Student: The target is a DUF2249 domain-containing protein from Rhodanobacteraceae: MQAKPFPPRRADDAVLPELDLRWLPSPEPMLRALAAADALLPGQAVQVLTPLMPAPLLDALESRGLRATAFALPTGGARVLIRCPDGDDAASA

The starting antibody Fv, numbered sequentially along each chain, is: VH: QVQLVQSGAEVKKPGSSVKVSCKASGYTFNSYGISWVRQAPGQGLEWIGGIIIIYGKTNYNAKFQGRVTITVDKSTTTAYMELSSLRSEDTAVYFCARLRRDGLPSGMDVWGQGTTVTVSS VL: DIQMTQSPSSLSASVGDRVTITCKASQSIYGLLAWYQQKPGKAPKFLIYAASTLHSGVPDRFSGSGSGTDFTLTISSLQPEDFATYFCQQTLLKPVTFGQGTKLEIK

In silico complex, binder last:
């Protein structure tokens, strides 16, 4: 596991939507995380809290062209920051 | 309106290559993926490969690995699929399709009209 | 790779019938399944995603259900325009895989 530490603070006090999935039985954490991710518009992001380190979820998010970073939680599980790339951020630069 | 328009029908000899184009319009091209799917006469759907355009990441069906190349031209919002070393078994209709984003997890929500490729001697 | 198996391979039915087509995944895909309708000479048409959510413009006589490995597509009252081949697709992971198709024919 190499989940990144939780970010120390949010820039600009923007509040990202957060979905706590840690208490849901399988398969609900996977399904709800992907549903929230799939609802993202370009440039939007969401955080999900998962009961375990989420390798299958990260693979599924990559298959969708979404960016995801997992941060280990002290109590077990992970915080997963999921971002839909902006249409302009792939500017051929 | 979201649209994928493919290049016209091709007749090819065994051993040659074909390059099919897929012009996208009506949406932000970089925000979606493009997949290529073929259908032989009277058969089901077979995934060839796809590209996650924003990252330039291609994935191919192992059946076609080494014979297929998927590329994009972001300036013209056009995807291409090139299949080499053609055989008669490659005769099919070739579709491009957009990976659906609205309401994901989803499938391929917009399809091109198809390009018939016929491989014969 | 995730293999998708549809049944039946073909089906004969009359206008007004209730029709059920099944799709089975070789491993759990949770609820990440799409259904497509294809008429001869045409590109597939997107019907259902996430197992049960109808795509925009799809008549409500179509419904989908299932989770895990077992999924169904139901047409509650078959119409003449519904005679087609239906495909399922798992939307969990690449490589992308489809069921082999179910041809729905007029009786």
């Amino acid at each position: 596991m190499q989940a990144k530490p939780f970010p120390p603070r949010r820039a600009d006090d923007a509040v990202l939507p957060e979905l706590d999935l840690r208490w849901l039985p399988s398969p609900e954490p996977m399904l709800r995380a992907l549903a929230a991710a799939d609802a993202l518009l370009p440039g939007q992001a969401v955080q999900v809290l998962t009961p375990l380190m989420p390798a299958p979820l990260l693979d599924a998010l990559e298959s969708r062209g979404l960016r995801a970073t997992a941060f280990a939680l002290p109590t077990g599980g992970a915080r997963v920051l999921i971002r839909c790339p902006d249409g302009d951020d792939a500017a051929s630069a | 309106q979201v649209q994928l328009v493919q290049s016209g029908a091709e007749v090819k000899k065994p051993g040659s290559s074909v390059k099919v184009s897929c012009k996208a319009s009506g949406y932000t091209f970089n925000s979606y993926g493009i997949s290529w799917v073929r259908q032989a006469p009277g058969q089901g759907l077979e995934w060839i490969g796809g590209i996650i355009i924003i990252y330039g990441k291609t994935n191919y069906n192992a059946k076609f690995q080494g014979r297929v190349t998927i590329t994009v031209d972001k300036s013209t919002t056009t995807a291409y699929m090139e299949l080499s070393s053609l055989r008669s078994e490659d005769t099919a209709v070739y579709f491009c399709a957009r990976l659906r984003r609205d309401g994901l997890p989803s499938g391929m929500d917009v399809w091109g009209q198809g390009t018939t490729v016929t491989v014969s001697s | 790779d995730i293999q998708m198996t549809q049944s039946p391979s073909s089906l004969s039915a009359s206008v007004g019938d209730r029709v059920t087509i099944t799709c089975k995944a070789s491993q759990s895909i949770y609820g990440l399944l799409a259904w497509y309708q294809q008429k001869p000479g045409k590109a597939p048409k997107f019907l259902i995603y996430a197992a049960s959510t109808l795509h925009s413009g799809v008549p409500d006589r179509f419904s989908g259900s299932g989770s895990g490995t077992d999924f169904t597509l139901t047409i509650s009252s078959l119409q003449p325009e519904d005679f087609a081949t239906y495909f399922c697709q798992q939307t969990l992971l690449k490589p992308v895989t489809f069921g082999q198709g179910t041809k729905l024919e007029i009786k």

Tutor: All structures and binding effects here are computed, not measured.

Student: Heavy-chain I54 grazes target P85, D86 and A90, R101 hydrogen-bonds to target L40's backbone, and P105 rests on target L34. Is heavy-chain I54→A + R101→S + P105→K an upgrade?

Tutor: No, a predicted downgrade. No reliable pose emerges, so contacts cannot say which mutation is responsible.

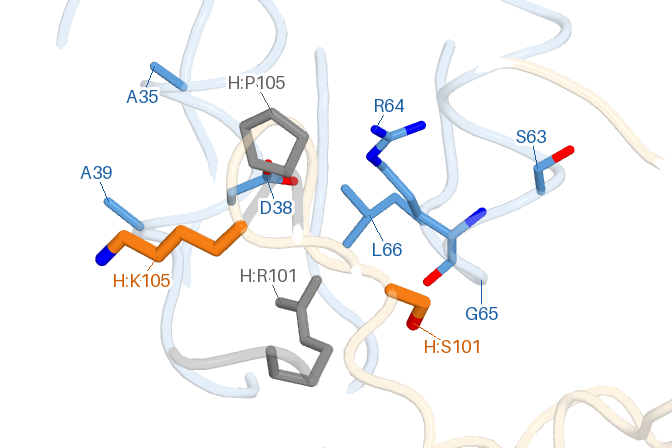
Heavy-chain R101→S + P105→K overlaid on the earlier pose near target A35, D38 and R64, with old side chains gray, new ones orange and target residues blue. Throughout, dashed lines are the polar contacts of just the one model drawn; some don't hold up in repeat predictions, and the text doesn't count them.

Student: Heavy-chain Y55 lies against target G65, and G103 brushes target D38. Tell me plainly whether heavy-chain I54→L + Y55→F + G103→F helps or harms.

Tutor: It harms predicted binding. Phenylalanine may be too bulky to replace glycine, but without a dependable pose that is a guess.

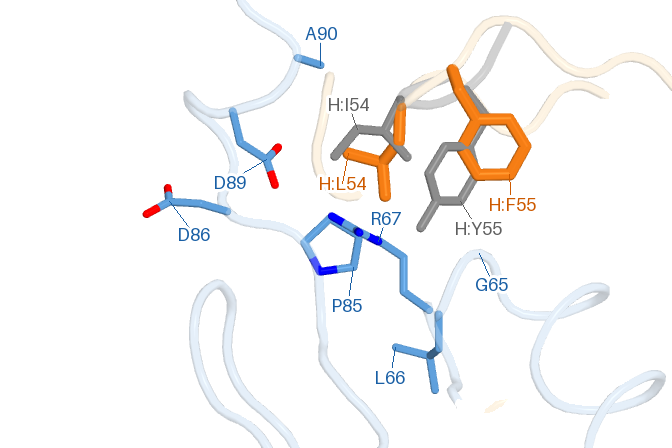
Heavy-chain I54→L + Y55→F overlaid on the earlier pose near target G65, P85 and D86.

Student: Light-chain K94 hydrogen-bonds to target S63's backbone, while P95 has no steady contact. With heavy-chain Y55→R + light-chain K94→L + P95→L, would binding remain the same?

Tutor: No, predicted binding increases greatly, making this the current lead. The pose shifts, and heavy-chain R55 hydrogen-bonds to the backbones of target A37 and R64 while contacting G65, L66 and C84. Light-chain L94 keeps a backbone bond to target S63 and packs against S63 and R64; light-chain L95 makes no steady contact.

Heavy-chain N59 also gains a bond to target S63's backbone, and light-chain L92 meets target M30 and A60. Arginine plausibly suits the exposed carbonyls, but the three mutations share the credit.

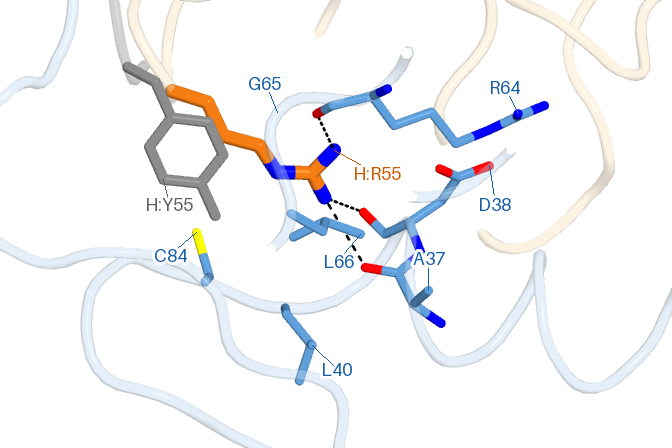
Heavy-chain Y55→R near target A37, R64 and C84, with the old binder overlaid on the new pose.

Student: Heavy-chain R101 now leans on target D38 and bonds to its backbone. Does R101→K compromise recognition?

Tutor: No, predicted recognition is essentially unaffected, and the current lead stays. Lysine only grazes target D38, but heavy-chain L104 gains packing against target L31, perhaps compensating.

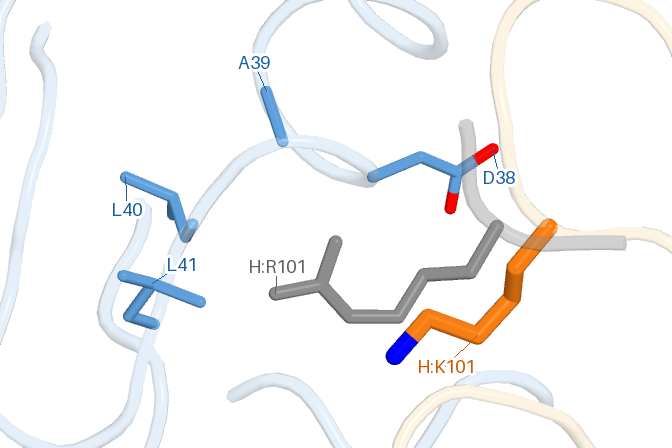
Heavy-chain R101→K near target D38 and L40.

Student: Heavy-chain P105 now just brushes target L31. Is P105→W worth synthesizing for tighter binding?

Tutor: Likely yes: predicted binding improves, and this becomes the current lead. Tryptophan has no steady target contact in this model, leaving the gain unexplained.

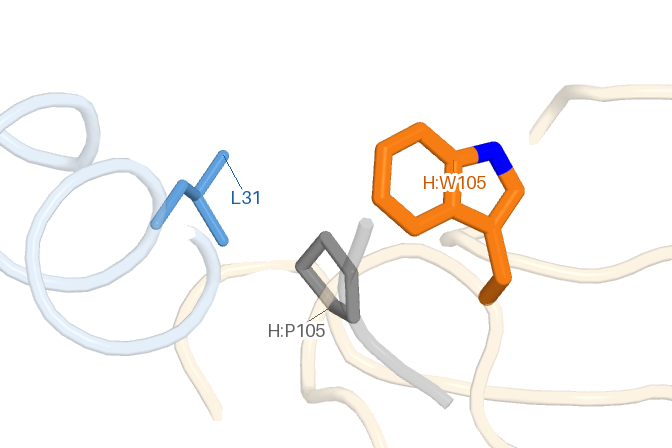
Heavy-chain P105→W near target L31.

Student: Heavy-chain N59 bonds to target S63, light-chain L32 contacts target L31, and light-chain L95 grazes target S63. Is heavy-chain N59→G + light-chain L32→F + L95→K an upgrade?

Tutor: No, a large predicted downgrade. Phenylalanine adds contact with target L34 and lysine still grazes S63, but glycine loses the S63 bond. Light-chain T91 also loses its bond to target R64. Those losses may outweigh the gains.

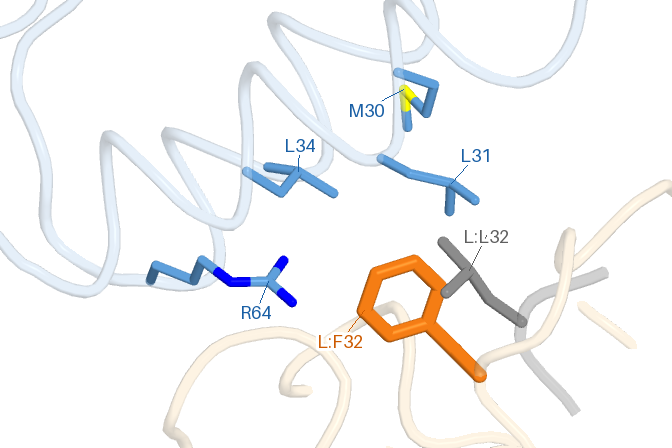
Light-chain L32→F near target L31 and L34.

Student: Heavy-chain S106 has no steady target contact. Does S106→Q help or harm?

Tutor: It harms predicted binding severely. Glutamine finds no steady contact either, yet the pose shifts and light-chain L94 loses packing against target S63. The loop may need a small residue here.

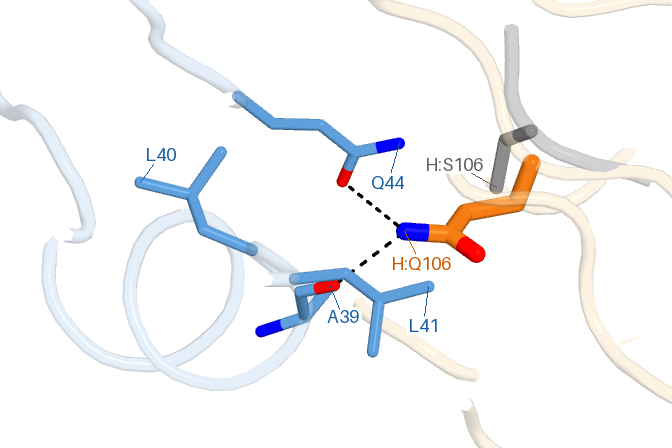
Heavy-chain S106→Q near target L40 and Q44, with the old binder overlaid on the new pose.

Student: Heavy-chain R55 and N59 bond to the target's backbone, and light-chain L93 rests on target D59 and A60. Would binding stay the same with heavy-chain R55→D + N59→I + light-chain L93→K?

Tutor: No, it is predicted to fall sharply, with no trustworthy pose. One possible reason is that aspartate and isoleucine side chains cannot donate hydrogen bonds to carbonyls.

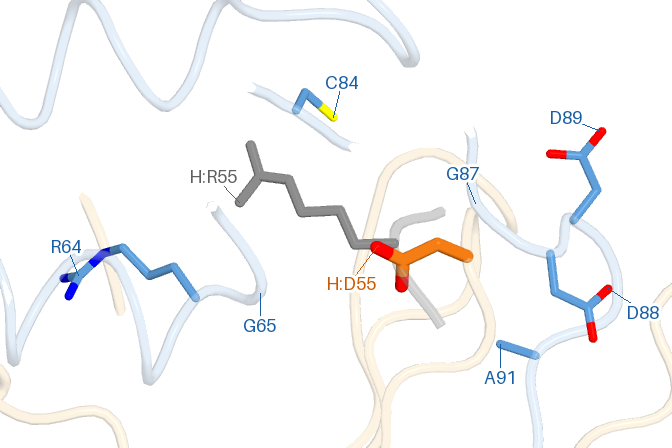
Heavy-chain R55→D overlaid on the earlier pose near target R64, D88 and D89.

Student: Light-chain T91 bonds through its backbone to target R64. Does T91→E compromise recognition?

Tutor: Yes, predicted recognition is badly compromised. No reliable pose shows why, though a longer, charged side chain might disturb this loop.

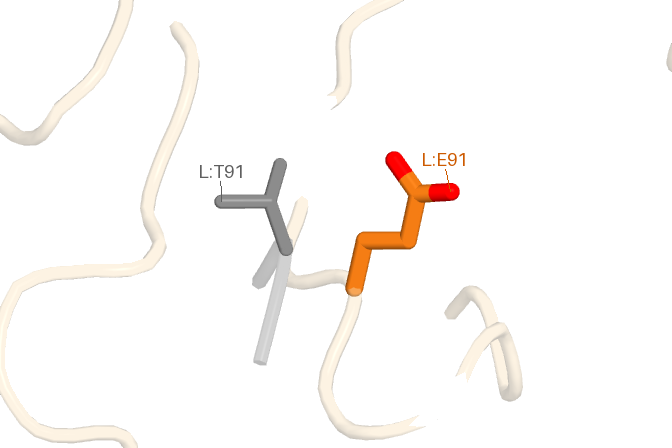
Light-chain T91→E overlaid on the earlier pose, with no target residue close enough to draw.

Student: Heavy-chain N30 skims target D89. Is N30→I worth synthesizing?

Tutor: Likely yes: it is predicted to bind better and becomes the current lead. Isoleucine makes no steady contact, and heavy-chain R55 loses packing against target C84, so the contacts do not explain the improvement.

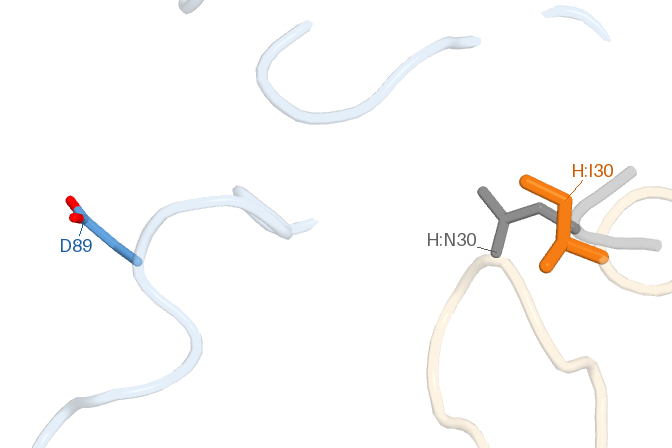
Heavy-chain N30→I near target D89.

Student: Heavy-chain K57 lies against target S63 and G65. Is K57→R an upgrade?

Tutor: No, more of a predicted sidegrade, so lysine stays. Arginine keeps target G65 and exchanges S63 packing for a bond to E62's backbone, apparently an even trade.

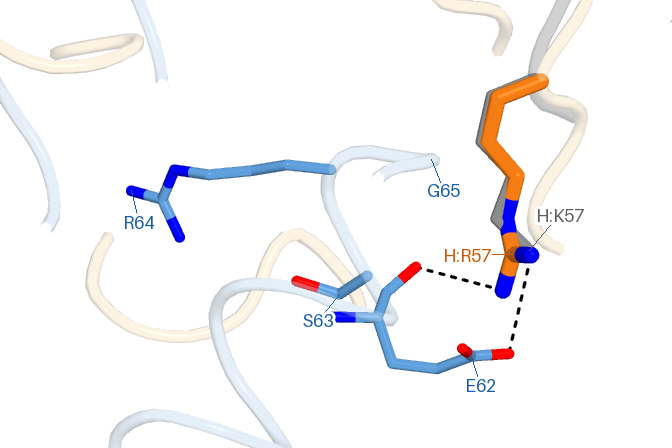
Heavy-chain K57→R near target E62, S63 and G65.

Student: Heavy-chain R55 now bonds to target R64 and contacts L66, while light-chain L93 and L94 cover target D59, A60, S63 and R64. Does heavy-chain R55→L + light-chain L93→T + L94→H help or harm?

Tutor: It greatly harms predicted binding. Leucine touches target G65 and C84 without the bond, threonine makes only glancing contacts, and histidine preserves its predecessor's. The pose shifts, and heavy-chain L104 loses target L34 and A35. New contacts elsewhere apparently cannot compensate.

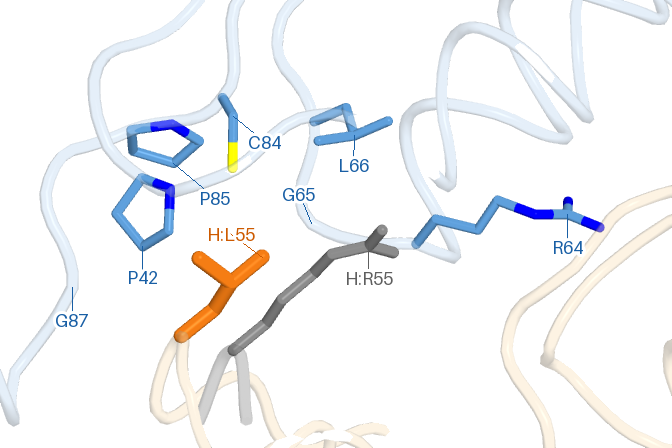
Heavy-chain R55→L near target R64, G65 and C84.

Student: Heavy-chain N59 bonds to target S63's backbone. If N59→Q were the only difference, would binding remain the same?

Tutor: No, predicted binding drops steeply. Glutamine merely brushes target S63, and heavy-chain L104 loses its bond to target R64. Since both side chains are amides, asparagine's shorter reach probably matters.

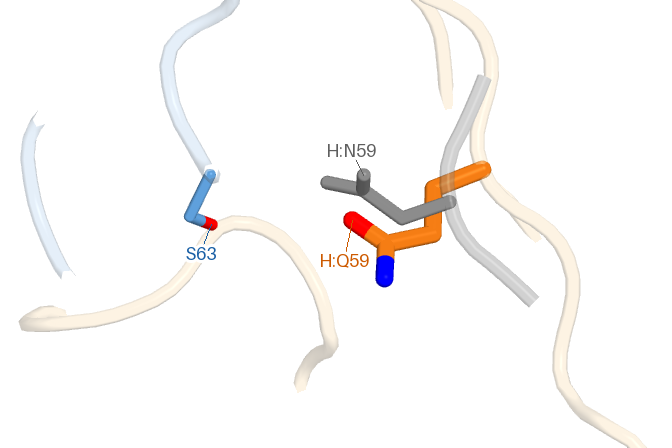
Heavy-chain N59→Q near target S63.

Student: Heavy-chain I52 contacts target R64, and light-chain L32 contacts target L31. Light-chain L92 touches target M30 and A60 and bonds to R64. Does heavy-chain I52→P + light-chain L32→I + L92→F compromise recognition?

Tutor: Yes, severely in the prediction. Proline scarcely reaches target R64, isoleucine keeps L31, and phenylalanine retains only M30. The pose shifts, and several hydrogen bonds to target R64 and S63 disappear, the likely cause.

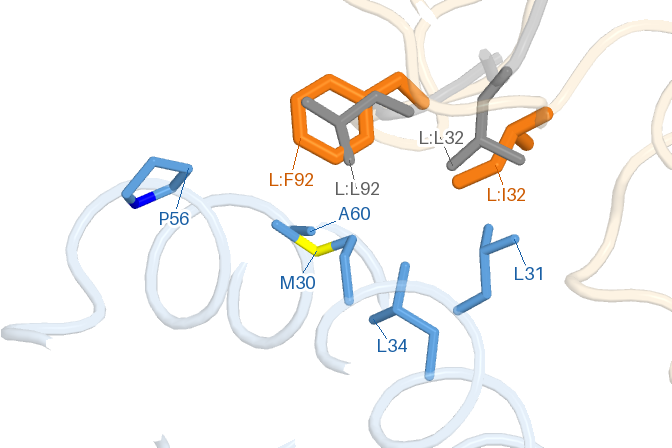
Light-chain L32→I + L92→F near target M30, L31 and A60.

Student: Heavy-chain L104 covers target L31, L34 and A35 and bonds to R64, which heavy-chain W105 now touches. Light-chain Y30 rests on target P27 and M30. Is heavy-chain L104→K + W105→P + light-chain Y30→F worth synthesizing?

Tutor: No, it is expected to bind worse. Lysine only grazes target D38, proline has no steady contact, and phenylalanine contacts target M30 and P56. Lysine probably suits the hydrophobic patch poorly, though undoing the tryptophan may contribute.

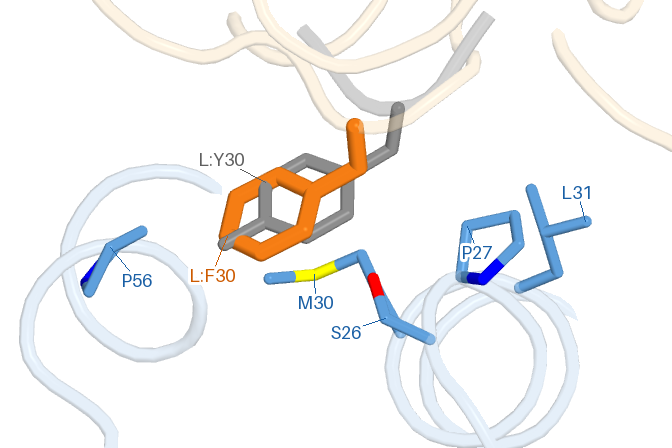
Light-chain Y30→F near target P27, M30 and P56.

Student: Heavy-chain R101 still bonds to target D38's backbone. Is heavy-chain R101→W + L104→F + light-chain Y30→F an upgrade?

Tutor: No, a large predicted downgrade. Light-chain F30 adds target P56, but heavy-chain W101 loses the bond and F104 keeps only target L31. Heavy-chain D102 also approaches target D38, so repulsion may compound the lost packing.

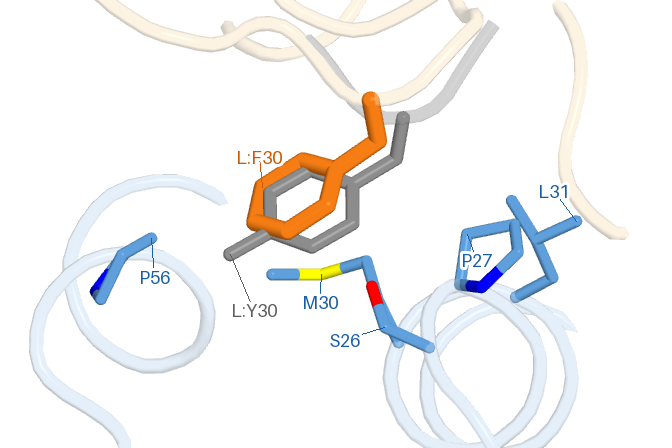
Light-chain Y30→F beside target P27, M30 and P56.

Student: Heavy-chain R55 bonds to target R64's backbone and contacts L66. Does reverting it alone, R55→Y, help or harm?

Tutor: It harms predicted binding. Tyrosine bonds to the backbones of target D38 and L40 and contacts L66 and C84, but both it and light-chain T91 lack bonds to target R64. That suggests anchoring R64 matters more.

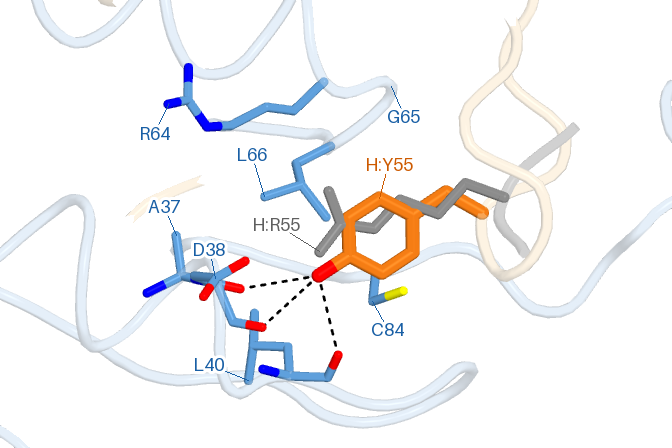
Heavy-chain R55→Y near target D38, L40 and R64.

Student: Which design is best overall?

Tutor: The one carrying heavy-chain N30→I + Y55→R + P105→W and light-chain K94→L + P95→L. Its modelled interface is confident, and it is predicted to bind far better than the start: VH: QVQLVQSGAEVKKPGSSVKVSCKASGYTFISYGISWVRQAPGQGLEWIGGIIIIRGKTNYNAKFQGRVTITVDKSTTTAYMELSSLRSEDTAVYFCARLRRDGLWSGMDVWGQGTTVTVSS VL: DIQMTQSPSSLSASVGDRVTITCKASQSIYGLLAWYQQKPGKAPKFLIYAASTLHSGVPDRFSGSGSGTDFTLTISSLQPEDFATYFCQQTLLLLVTFGQGTKLEIK

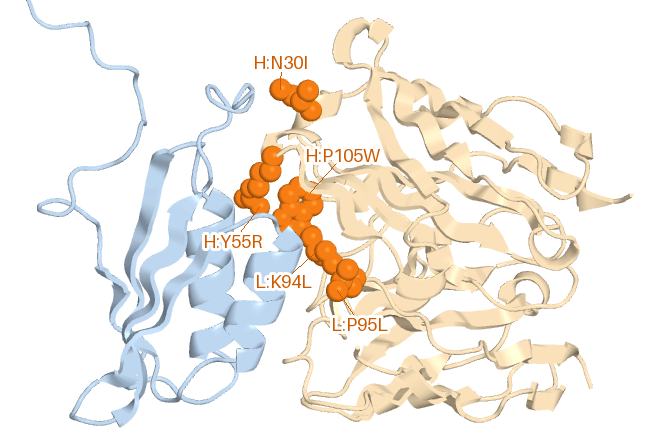
The final complex, with the target pale blue, the binder pale orange and mutated side chains as orange spheres.

Student: What does this target want from a binder?

Tutor: The predictions favor hydrogen bonds around target S63 and R64, from heavy-chain R55 and N59 and the backbones of heavy-chain L104 and light-chain T91, L92 and L94. They also favor hydrophobic packing on the neighboring helices by heavy-chain L104 and light-chain Y30, L32, L92 and L93, although those positions change only in combinations. Heavy-chain W105 and I30 are preferred for less clear reasons, and heavy-chain 57 and 101 accept lysine or arginine.

They disfavor glutamine at heavy-chain 59 or 106, glutamate at light-chain 91, and combinations that give up the R64 bonds or uncover target L34 and A35.